Scientist: What is the target, and what are we putting against it?

Colleague: The target is a cupin domain-containing protein from Bacillaceae, possibly one domain of a longer chain. Cupins are a large superfamily built around a small beta-barrel. The binder is a nanobody, numbered here sequentially along its chain.

Scientist: These are the starting sequences.
Target: MENIFNLQELMNKFKGSEHSYNEFFNTSSMSVGIYELKAGEIDTQQPHTEDELYFIISGESQMFVGENHFTVKDGSFVFVEKNVKHQFYDIKKDLTVIVIFSPAEYTLAK
Starting binder: QVQLQESGGGLVQPGGSLRLSCAASGDISGINIVGWYRQAPGHQRELVAVKYGDYASDYTESVKGRFTISRDNARKMVYLQMNSLKPEDTAVYYCNAIRNDSPSLKEPPDKYWGQGTQVTVSS

This is the structural model for those sequences.
Amino acid sequence: MENIFNLQELMNKFKGSEHSYNEFFNTSSMSVGIYELKAGEIDTQQPHTEDELYFIISGESQMFVGENHFTVKDGSFVFVEKNVKHQFYDIKKDLTVIVIFSPAEYTLAK
Amino acid sequence: QVQLQESGGGLVQPGGSLRLSCAASGDISGINIVGWYRQAPGHQRELVAVKYGDYASDYTESVKGRFTISRDNARKMVYLQMNSLKPEDTAVYYCNAIRNDSPSLKEPPDKYWGQGTQVTVSS
């Protein structure tokens, strides 16, 4: 398992991927990936069974987490508790987002 | 399987109104995002409106303030109310539904489309 990752190298590696979300780190206690959405795109995600921390590397959009609505932009951190509905919407600038799950994504799913 | 059927298209004069309806049938459990797209001849299909459950609705800039998406879950219907119609709104309008049953970002959603209904705005 690698201990150091470079963002630009990861983004180059995932360039042309069919998927909006590309995981690059996974252990029993956490997983981390890059989530990318284009301006005007629909975010199709569902509530996750794990707690999440989002970090907006770049972009601008609206987001809801439960009943709370707010703007996200470069440098925003967003915490989403497990099983809470959330979506990016009204994406004005392409989003590049780091998503950290604890525990690893899909660990608690049945 | 989810099946979508649009209705309510037609010919209307500029400034007029139309209400498009989309009836959903089959296994609609897990449908949490619904929307309307349109495609004019020689153009790509474009998003018009999207509704994320009861949490948010969003619209392409050219229709903001004129179009309203709504959903009636009891009747399994999605609507697009189109007011102050312009010739530029002429297109085939498609209902769209998205099911994502997976809590994993690694799994793609299922997307369903209707067959389309023509809206023509002409004097």

Colleague: The target's site mixes strands and loops. Tyr21, Tyr35, Val99 and Phe101 offer a greasy, largely aromatic surface. Ile42 to Thr49 form a loop stretch, and Phe64, Lys85, Tyr89 and Asp90 lie under the binder's CDR2. Acidic Glu23 and Glu105 add charge. The effects we discuss are a structure prediction model's reading of the interface; no experiment has confirmed them.

Scientist: Thinking about Y55F + L105F for the binder. Tyr55, in CDR2, packs against the target's Phe64, Gly66 and Lys85, and its backbone hydrogen-bonds to His69. Leu105, in CDR3, sits among Tyr21, Tyr35, Gln45, His48, Val99 and Phe101. Worth it?

Colleague: Not for binding; no real change is predicted, so the parent stays. Phe55 keeps every contact of Tyr55. Phe105 keeps most of Leu105's, but binder Lys106 loses its salt bridge with target Glu23. Both swaps preserve greasy bulk, which probably explains the small effect.

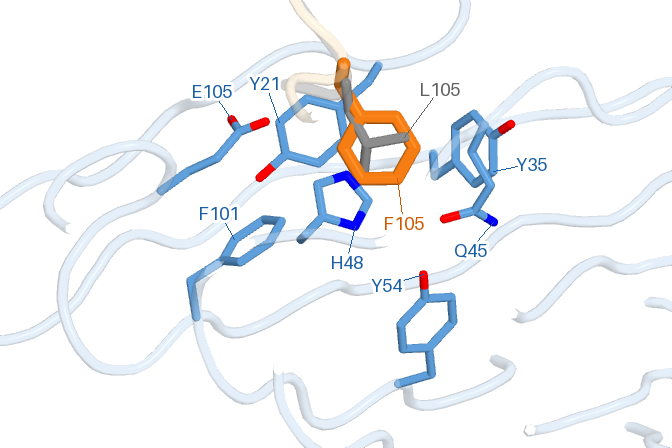
Close-up of L105F, with the old side chain in gray, the new one in orange and target residues including Tyr21, Tyr35, His48 and Phe101 in blue. Each close-up shows one of several predicted models, with close polar atoms joined by dashes; some don't hold up in repeat predictions, and the text doesn't count them.

Scientist: Is binding better after Y52E + L105I, or not? Tyr52, in CDR2, packs on target Ile42, Phe64, Gln87 and Tyr89; Leu105 has the greasy contacts you just described.

Colleague: Not better; it's predicted to be far worse, and the parent stays. The model doesn't settle on a reliable placement for this mutant, so there are no new contacts to read. A charged Glu52 replacing an aromatic ring is a likely contributor, but the two mutations can't be separated.

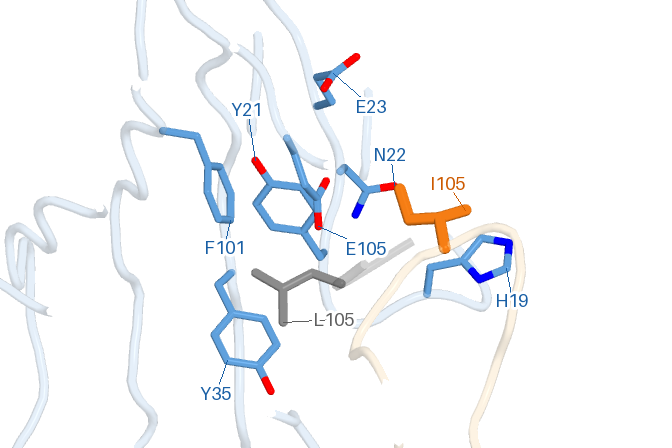
Close-up of L105I, laid onto the earlier design's pose, with target residues including Tyr21, Glu23, Tyr35 and Phe101.

Scientist: If P108E + K111Y were made, would you call the result a stronger or weaker binder? Both are CDR3 positions, and neither old residue has a steady contact with the target.

Colleague: Stronger, by prediction, and this mutant becomes the parent. Glu108 hydrogen-bonds to target His19, while Tyr111 only grazes Thr44. A polar, acidic side chain plausibly suits that histidine, though this mutant alone can't say which mutation matters.

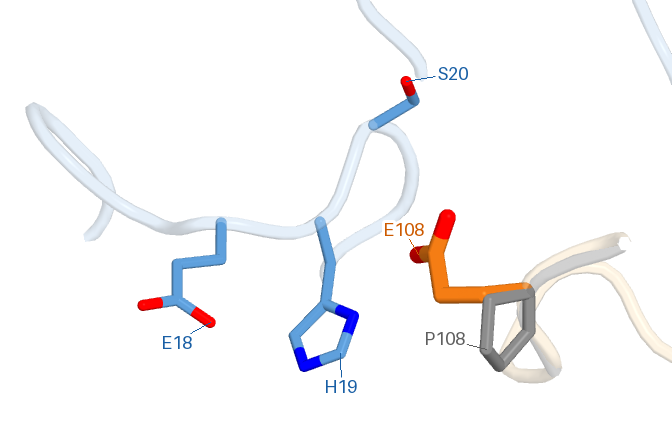
Close-up of P108E, with target residues Glu18, His19 and Ser20.

Scientist: Were the binder to carry D58V, how would it fare relative to the parent? Asp58, in CDR2, hydrogen-bonds to the backbone of target Asp90 and packs on it, but also puts like charge beside it.

Colleague: Likely better, the model says, so D58V is carried forward. Val58 packs on Tyr89 and Asp90. It gives up the hydrogen bond, and a few neighboring contacts thin out, so the gain probably comes from removing a negative charge next to Asp90.

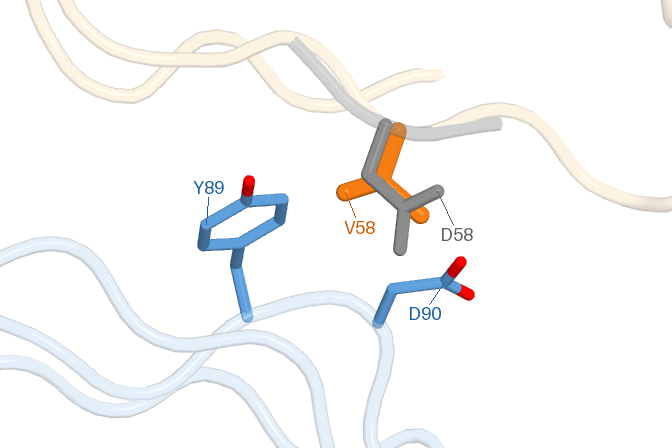
Close-up of D58V, with target residues Tyr89 and Asp90.

Scientist: Is Y52W + I98D an upgrade over the parent for binding? Tyr52 now packs on target Ile42, Gln87 and Tyr89, and Ile98, in CDR3, packs on Thr44.

Colleague: No, it's a steep predicted downgrade, and the parent is kept. Again the model offers no dependable placement. Asp98 puts charge where a greasy side chain sat, which may hurt; Trp52 is still aromatic, so its share is unclear.

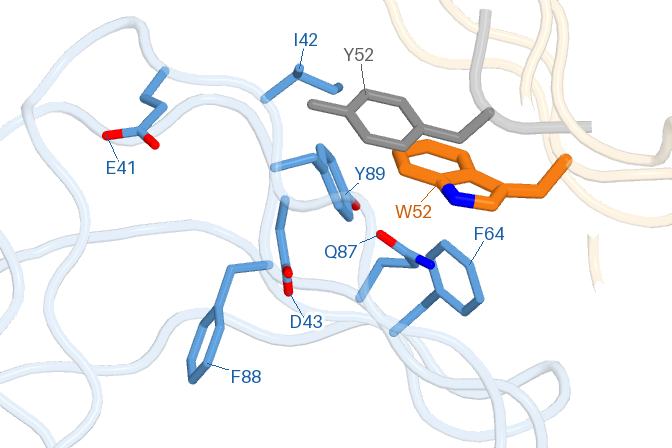
Close-up of Y52W, with target residues including Ile42, Phe64, Gln87 and Tyr89.

Scientist: Thinking about Y55N + P109E. Tyr55 still covers Phe64, Gly66 and Lys85 on the target, with its backbone bonded to His69, and CDR3's Pro109 packs on Thr44. Worth it?

Colleague: Probably not; binding is predicted to fall, and the parent stands. Asn55 keeps Phe64 and the backbone bond to His69, and hydrogen-bonds to the backbone of Gly66, but no longer packs on Lys85. Glu109 still packs on Thr44 and adds a hydrogen bond to it. Losing Tyr55's aromatic bulk may outweigh those polar gains, though the two mutations come together.

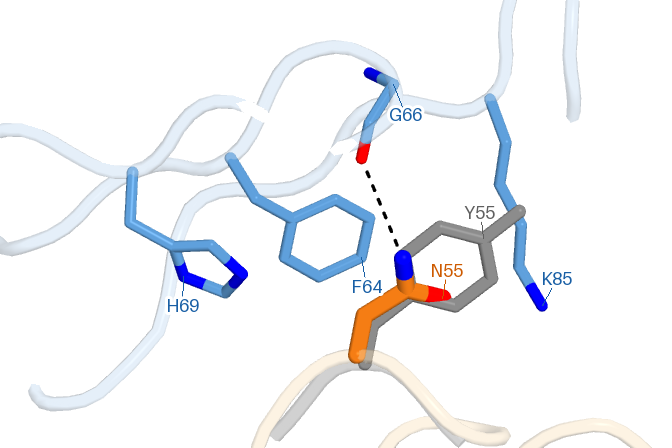
Close-up of Y55N, with target residues Phe64, Gly66, His69 and Lys85.

Scientist: Is binding better after Y55Q + N100E, or not? Same Tyr55 contacts as before; Asn100, in CDR3, hydrogen-bonds to the backbone of target Thr44 and packs on Gln46.

Colleague: Not better. It's computed to be much worse, so the parent holds. Gln55 picks up hydrogen bonds to Glu67, His69 and the backbone of Gly66, and Glu100 gains one to Gln87 while losing the one to Thr44. More hydrogen bonds don't rescue it; the missing aromatic ring at 55 is one plausible reason, the lost Thr44 bond another.

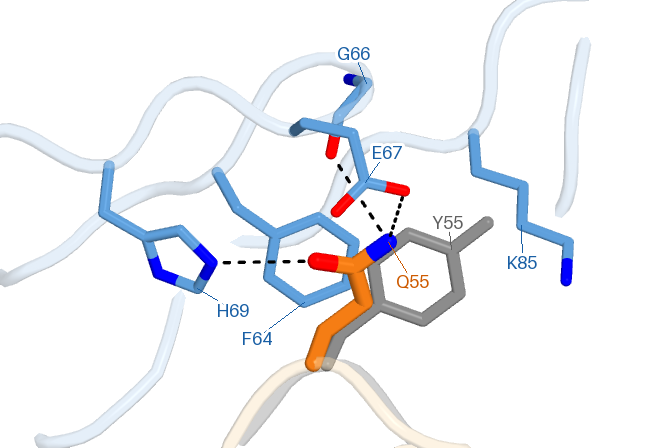
Close-up of Y55Q, with target residues Phe64, Gly66, Glu67, His69 and Lys85.

Scientist: If N100L + S104L were made, would the binder be stronger or weaker? Asn100 has that bond to Thr44's backbone, and Ser104, also in CDR3, hydrogen-bonds to target Glu105.

Colleague: Weaker, and by a wide predicted margin; the parent remains. Leu100 packs on Thr44 and Gln46, and Leu104 packs on Glu105, but both side-chain hydrogen bonds are gone. Leucine's side chain can't form them, which probably matters, though the blame can't be divided.

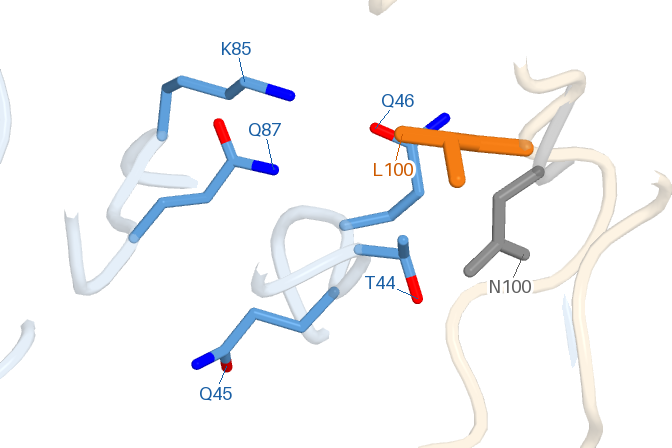
Close-up of N100L, with target residues including Thr44, Gln46 and Gln87.

Scientist: Were the binder to carry P103G + L105F, how would it fare? Pro103, in CDR3, packs on target Tyr106 and its backbone hydrogen-bonds to His48. Leu105 still has its greasy neighbors.

Colleague: Likely on par with the parent, by the model's estimate, so nothing is carried forward. Gly103 makes only loose contacts, and Phe105 again keeps most of Leu105's surroundings while Lys106 loses Glu23. Preserved greasy bulk at 105 may offset the losses.

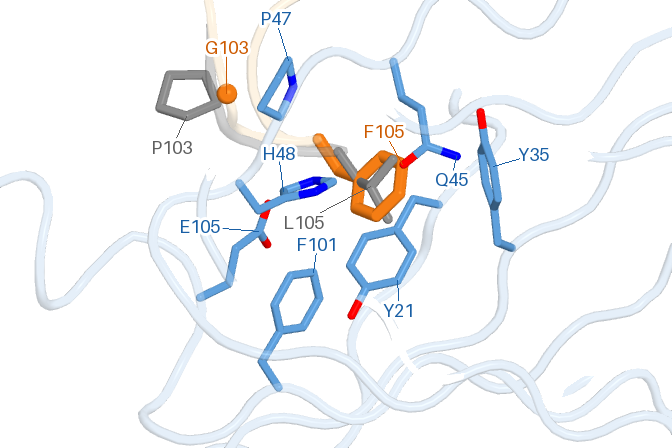
Close-up of L105F and P103G, with target residues including Tyr21, Tyr35, Pro47, His48 and Phe101.

Scientist: Is E108P an upgrade? It takes away the Glu108 that hydrogen-bonds to target His19.

Colleague: No, a predicted downgrade; the parent keeps Glu108. Pro108 has no steady contact with the target. Because this mutation stands alone, it suggests Glu108 supplies at least part of the gain seen when it arrived with Tyr111, probably through His19.

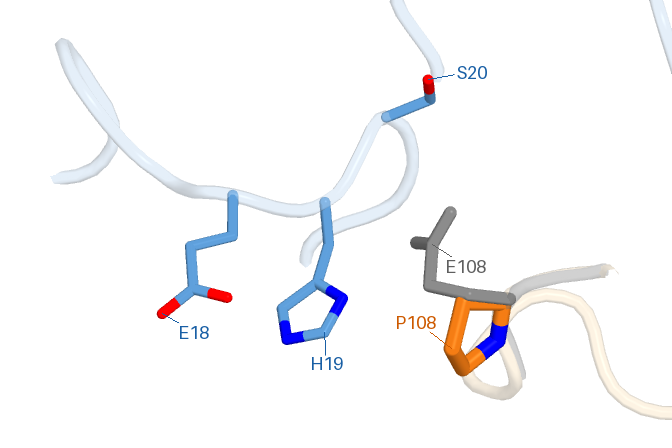
Close-up of E108P, with target residues Glu18, His19 and Ser20.

Scientist: Thinking about A56T. Ala56, in CDR2, packs on target Tyr89. Worth it?

Colleague: Probably not; the model expects weaker binding, and the parent stays. Thr56 packs on Phe64 and His69 instead, but the neighboring Tyr55 loses its backbone bond to His69 and Val58 its packing on Asp90. The extra size seems to disturb its neighbors.

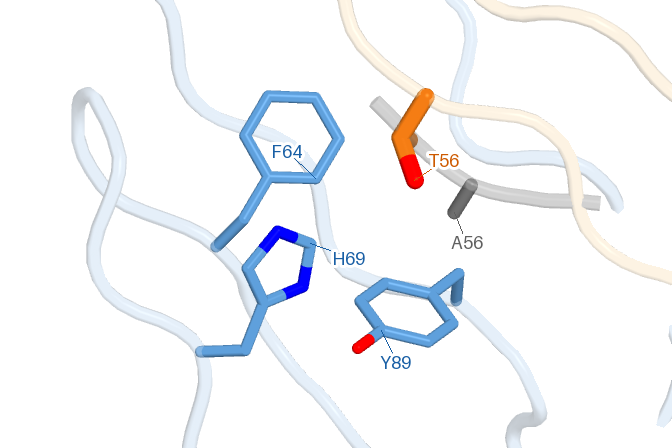
Close-up of A56T, with target residues Phe64, His69 and Tyr89.

Scientist: Is binding better after S57T + L105M, or not? Ser57, in CDR2, has no steady target contact; Leu105 packs on Tyr21, Tyr35, Gln45, His48, Val99 and Phe101.

Colleague: Better, by prediction, and this mutant is the new parent. Met105 keeps Tyr21, Tyr35, His48 and Phe101 but drops Gln45 and Val99. Thr57 still touches nothing steadily. Elsewhere, Lys106 gains a salt bridge with target Glu105, and that added charge pairing may help. The contacts don't show which mutation deserves credit.

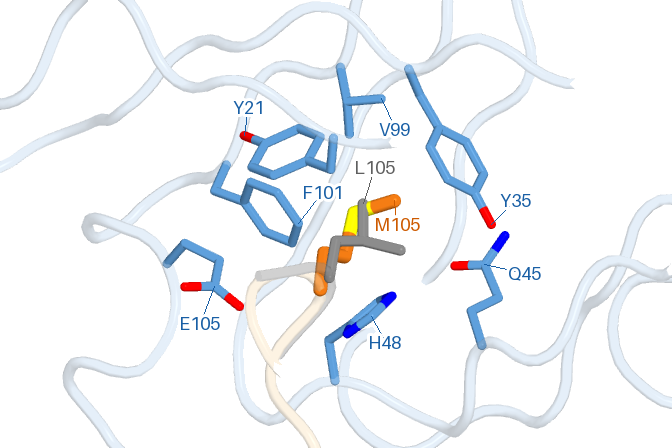
Close-up of L105M, with target residues including Tyr21, Tyr35, His48, Val99 and Phe101.

Scientist: If Y52E + P103R were made, stronger or weaker? Tyr52 packs on target Ile42 and Tyr89; Pro103 packs on Tyr106 and its backbone bonds to His48.

Colleague: Much weaker, as modelled, so the parent is unchanged. Arg103 finds hydrogen bonds to Asn83 and the backbone of Pro47, yet Glu52 packs only on Gln87. Swapping an aromatic for a charge beside Ile42 and Tyr89 is the likelier problem, though that remains an inference.

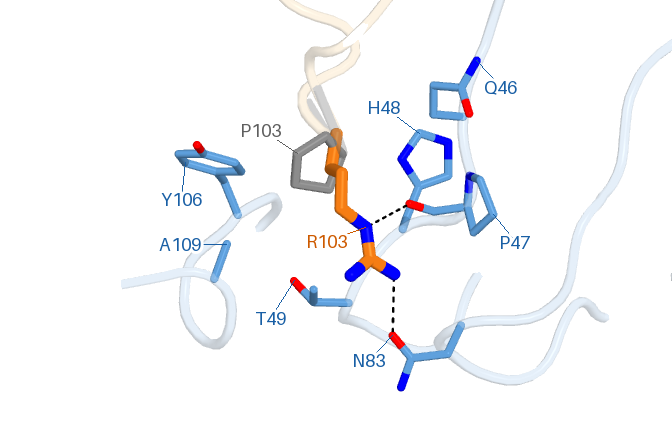
Close-up of P103R, with target residues including Pro47, His48, Asn83 and Tyr106.

Scientist: Were the binder to carry I33L + A56I, how would it fare? Ile33, in CDR1, packs on target Ile42 and Thr44, and Ala56 on Phe64 and Tyr89.

Colleague: Likely far worse than the parent, which stays. Leu33 has only loose contacts. Ile56 packs on Phe64, His69 and Tyr89, but Tyr55's backbone bond to His69 and Val58's packing on Asp90 disappear, just as with Thr56. Too much bulk at 56 is a fair guess for part of the loss.

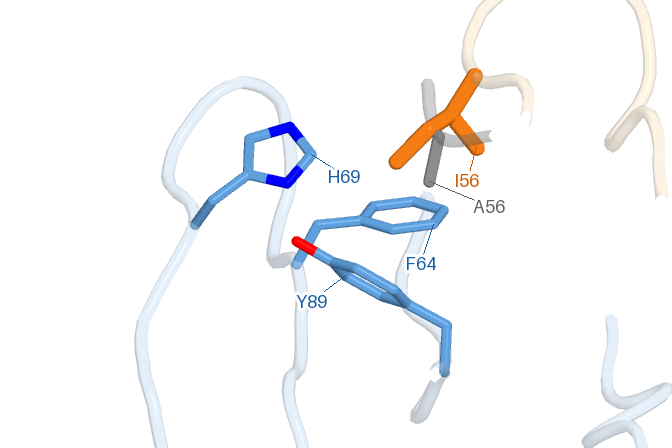
Close-up of A56I, with target residues Phe64, His69 and Tyr89.

Scientist: Is Y52R + Y55T an upgrade? Tyr52 covers target Ile42 and Tyr89; Tyr55 covers Phe64, Gly66 and Lys85 and holds His69 through its backbone.

Colleague: No, the computed drop is large, and the parent stays. The model gives no trustworthy placement. Two aromatic rings go at once, which probably strips CDR2 of much of its packing.

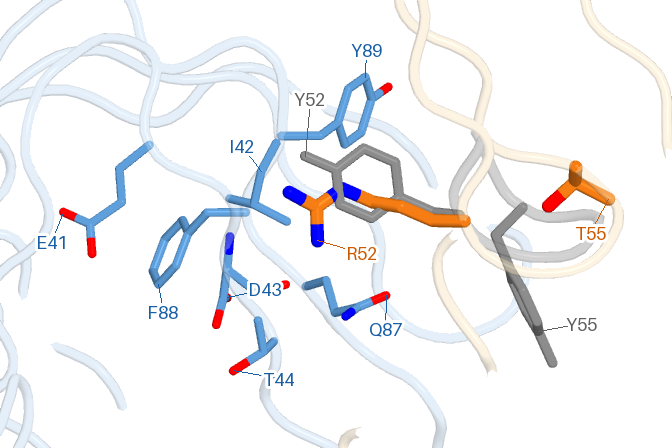
Close-up of Y52R and Y55T, laid onto the earlier design's pose, with target residues including Ile42, Thr44, Gln87 and Tyr89.

Scientist: Thinking about Y52L + P103E. The old residues are Tyr52 on target Ile42 and Tyr89, and Pro103 on Tyr106 with its backbone bond to His48. Worth it?

Colleague: Probably not; a loss is predicted, and the parent holds. Leu52 keeps Tyr89 but not Ile42, and Glu103 has only loose contacts, without the His48 bond. Leucine is greasy but not aromatic, which may not be enough at 52.

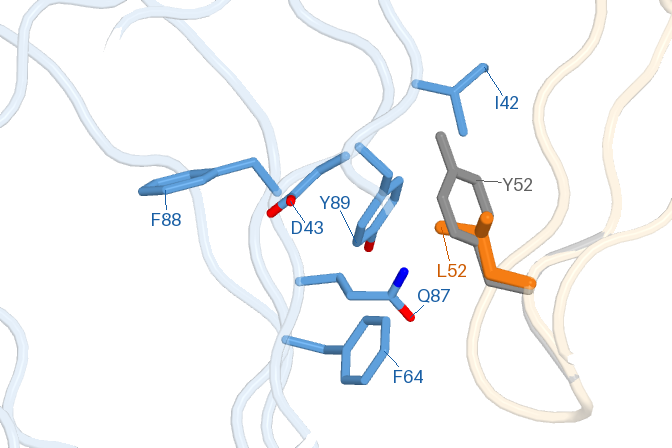
Close-up of Y52L, with target residues including Ile42, Phe64, Gln87 and Tyr89.

Scientist: Is binding better after N32L + I98H, or not? Asn32, in CDR1, hydrogen-bonds to target Gln46 and packs on it; Ile98 packs on Ile42 and Thr44.

Colleague: Not better; the model puts it far below the parent, which stays. Leu32 packs on Lys85 instead, losing the Gln46 hydrogen bond, a plausible cost. His98 keeps both of Ile98's contacts, so they don't explain its share.

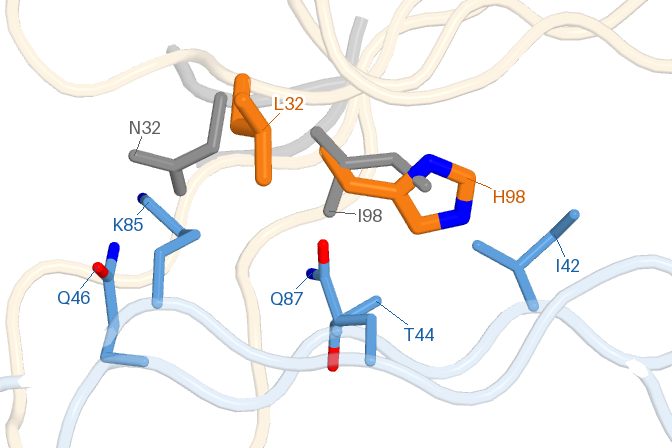
Close-up of I98H and N32L, with target residues Ile42, Thr44, Gln46, Lys85 and Gln87.

Scientist: So which design ends up best?

Colleague: The parent carrying P108E, K111Y, D58V, S57T and L105M. It is predicted to bind far better than the start, with a confidently modelled interface.
Final binder: QVQLQESGGGLVQPGGSLRLSCAASGDISGINIVGWYRQAPGHQRELVAVKYGDYATVYTESVKGRFTISRDNARKMVYLQMNSLKPEDTAVYYCNAIRNDSPSMKEEPDYYWGQGTQVTVSS

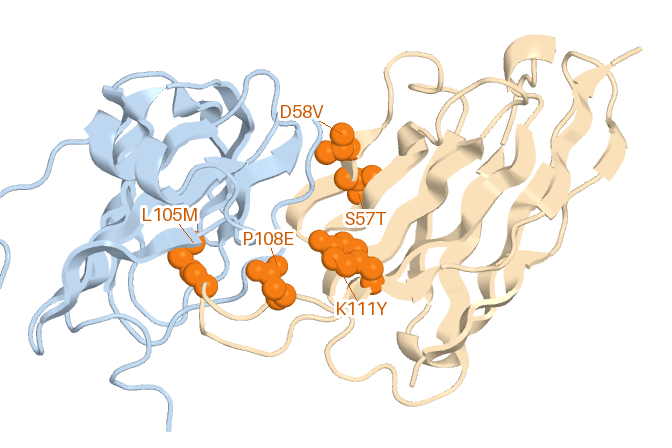
The whole final complex, with the target pale blue, the binder pale orange and the side chains that differ from the start shown as orange spheres.

Scientist: What does this target want from a binder, then?

Colleague: The predictions favor aromatic packing from CDR2. Keep Tyr52 over target Ile42 and Tyr89: Glu, Trp, Arg and Leu all appear in weaker mutants, though always with a partner. At 55, keep an aromatic beside Phe64 and Lys85; Phe looks tolerated, while Asn, Gln and Thr came with losses. Keep 56 small, since Thr alone hurts, and avoid negative charge at 58, beside Asp90.

In CDR3, position 105 wants a greasy side chain among Tyr21, Tyr35, His48 and Phe101. Leu and Phe look similar and Met is promising, but Ile arrived in a poor mutant. Glu108 suits His19, and Lys106, never varied, pairs with Glu23 and Glu105.

Scientist: And the less certain positions?

Colleague: Hold Asn32 and Asn100 for their hydrogen bonds to Gln46 and Thr44's backbone, Ser104 for Glu105, and Ile33 and Ile98 for packing on Ile42 and Thr44. Their replacements did badly only in pairs, so that advice is tentative. Position 103 seems to tolerate Gly; Arg and Glu there were tried only alongside changes at Tyr52, so they remain unresolved. Above all, extra hydrogen bonds don't reliably make up for lost aromatic packing.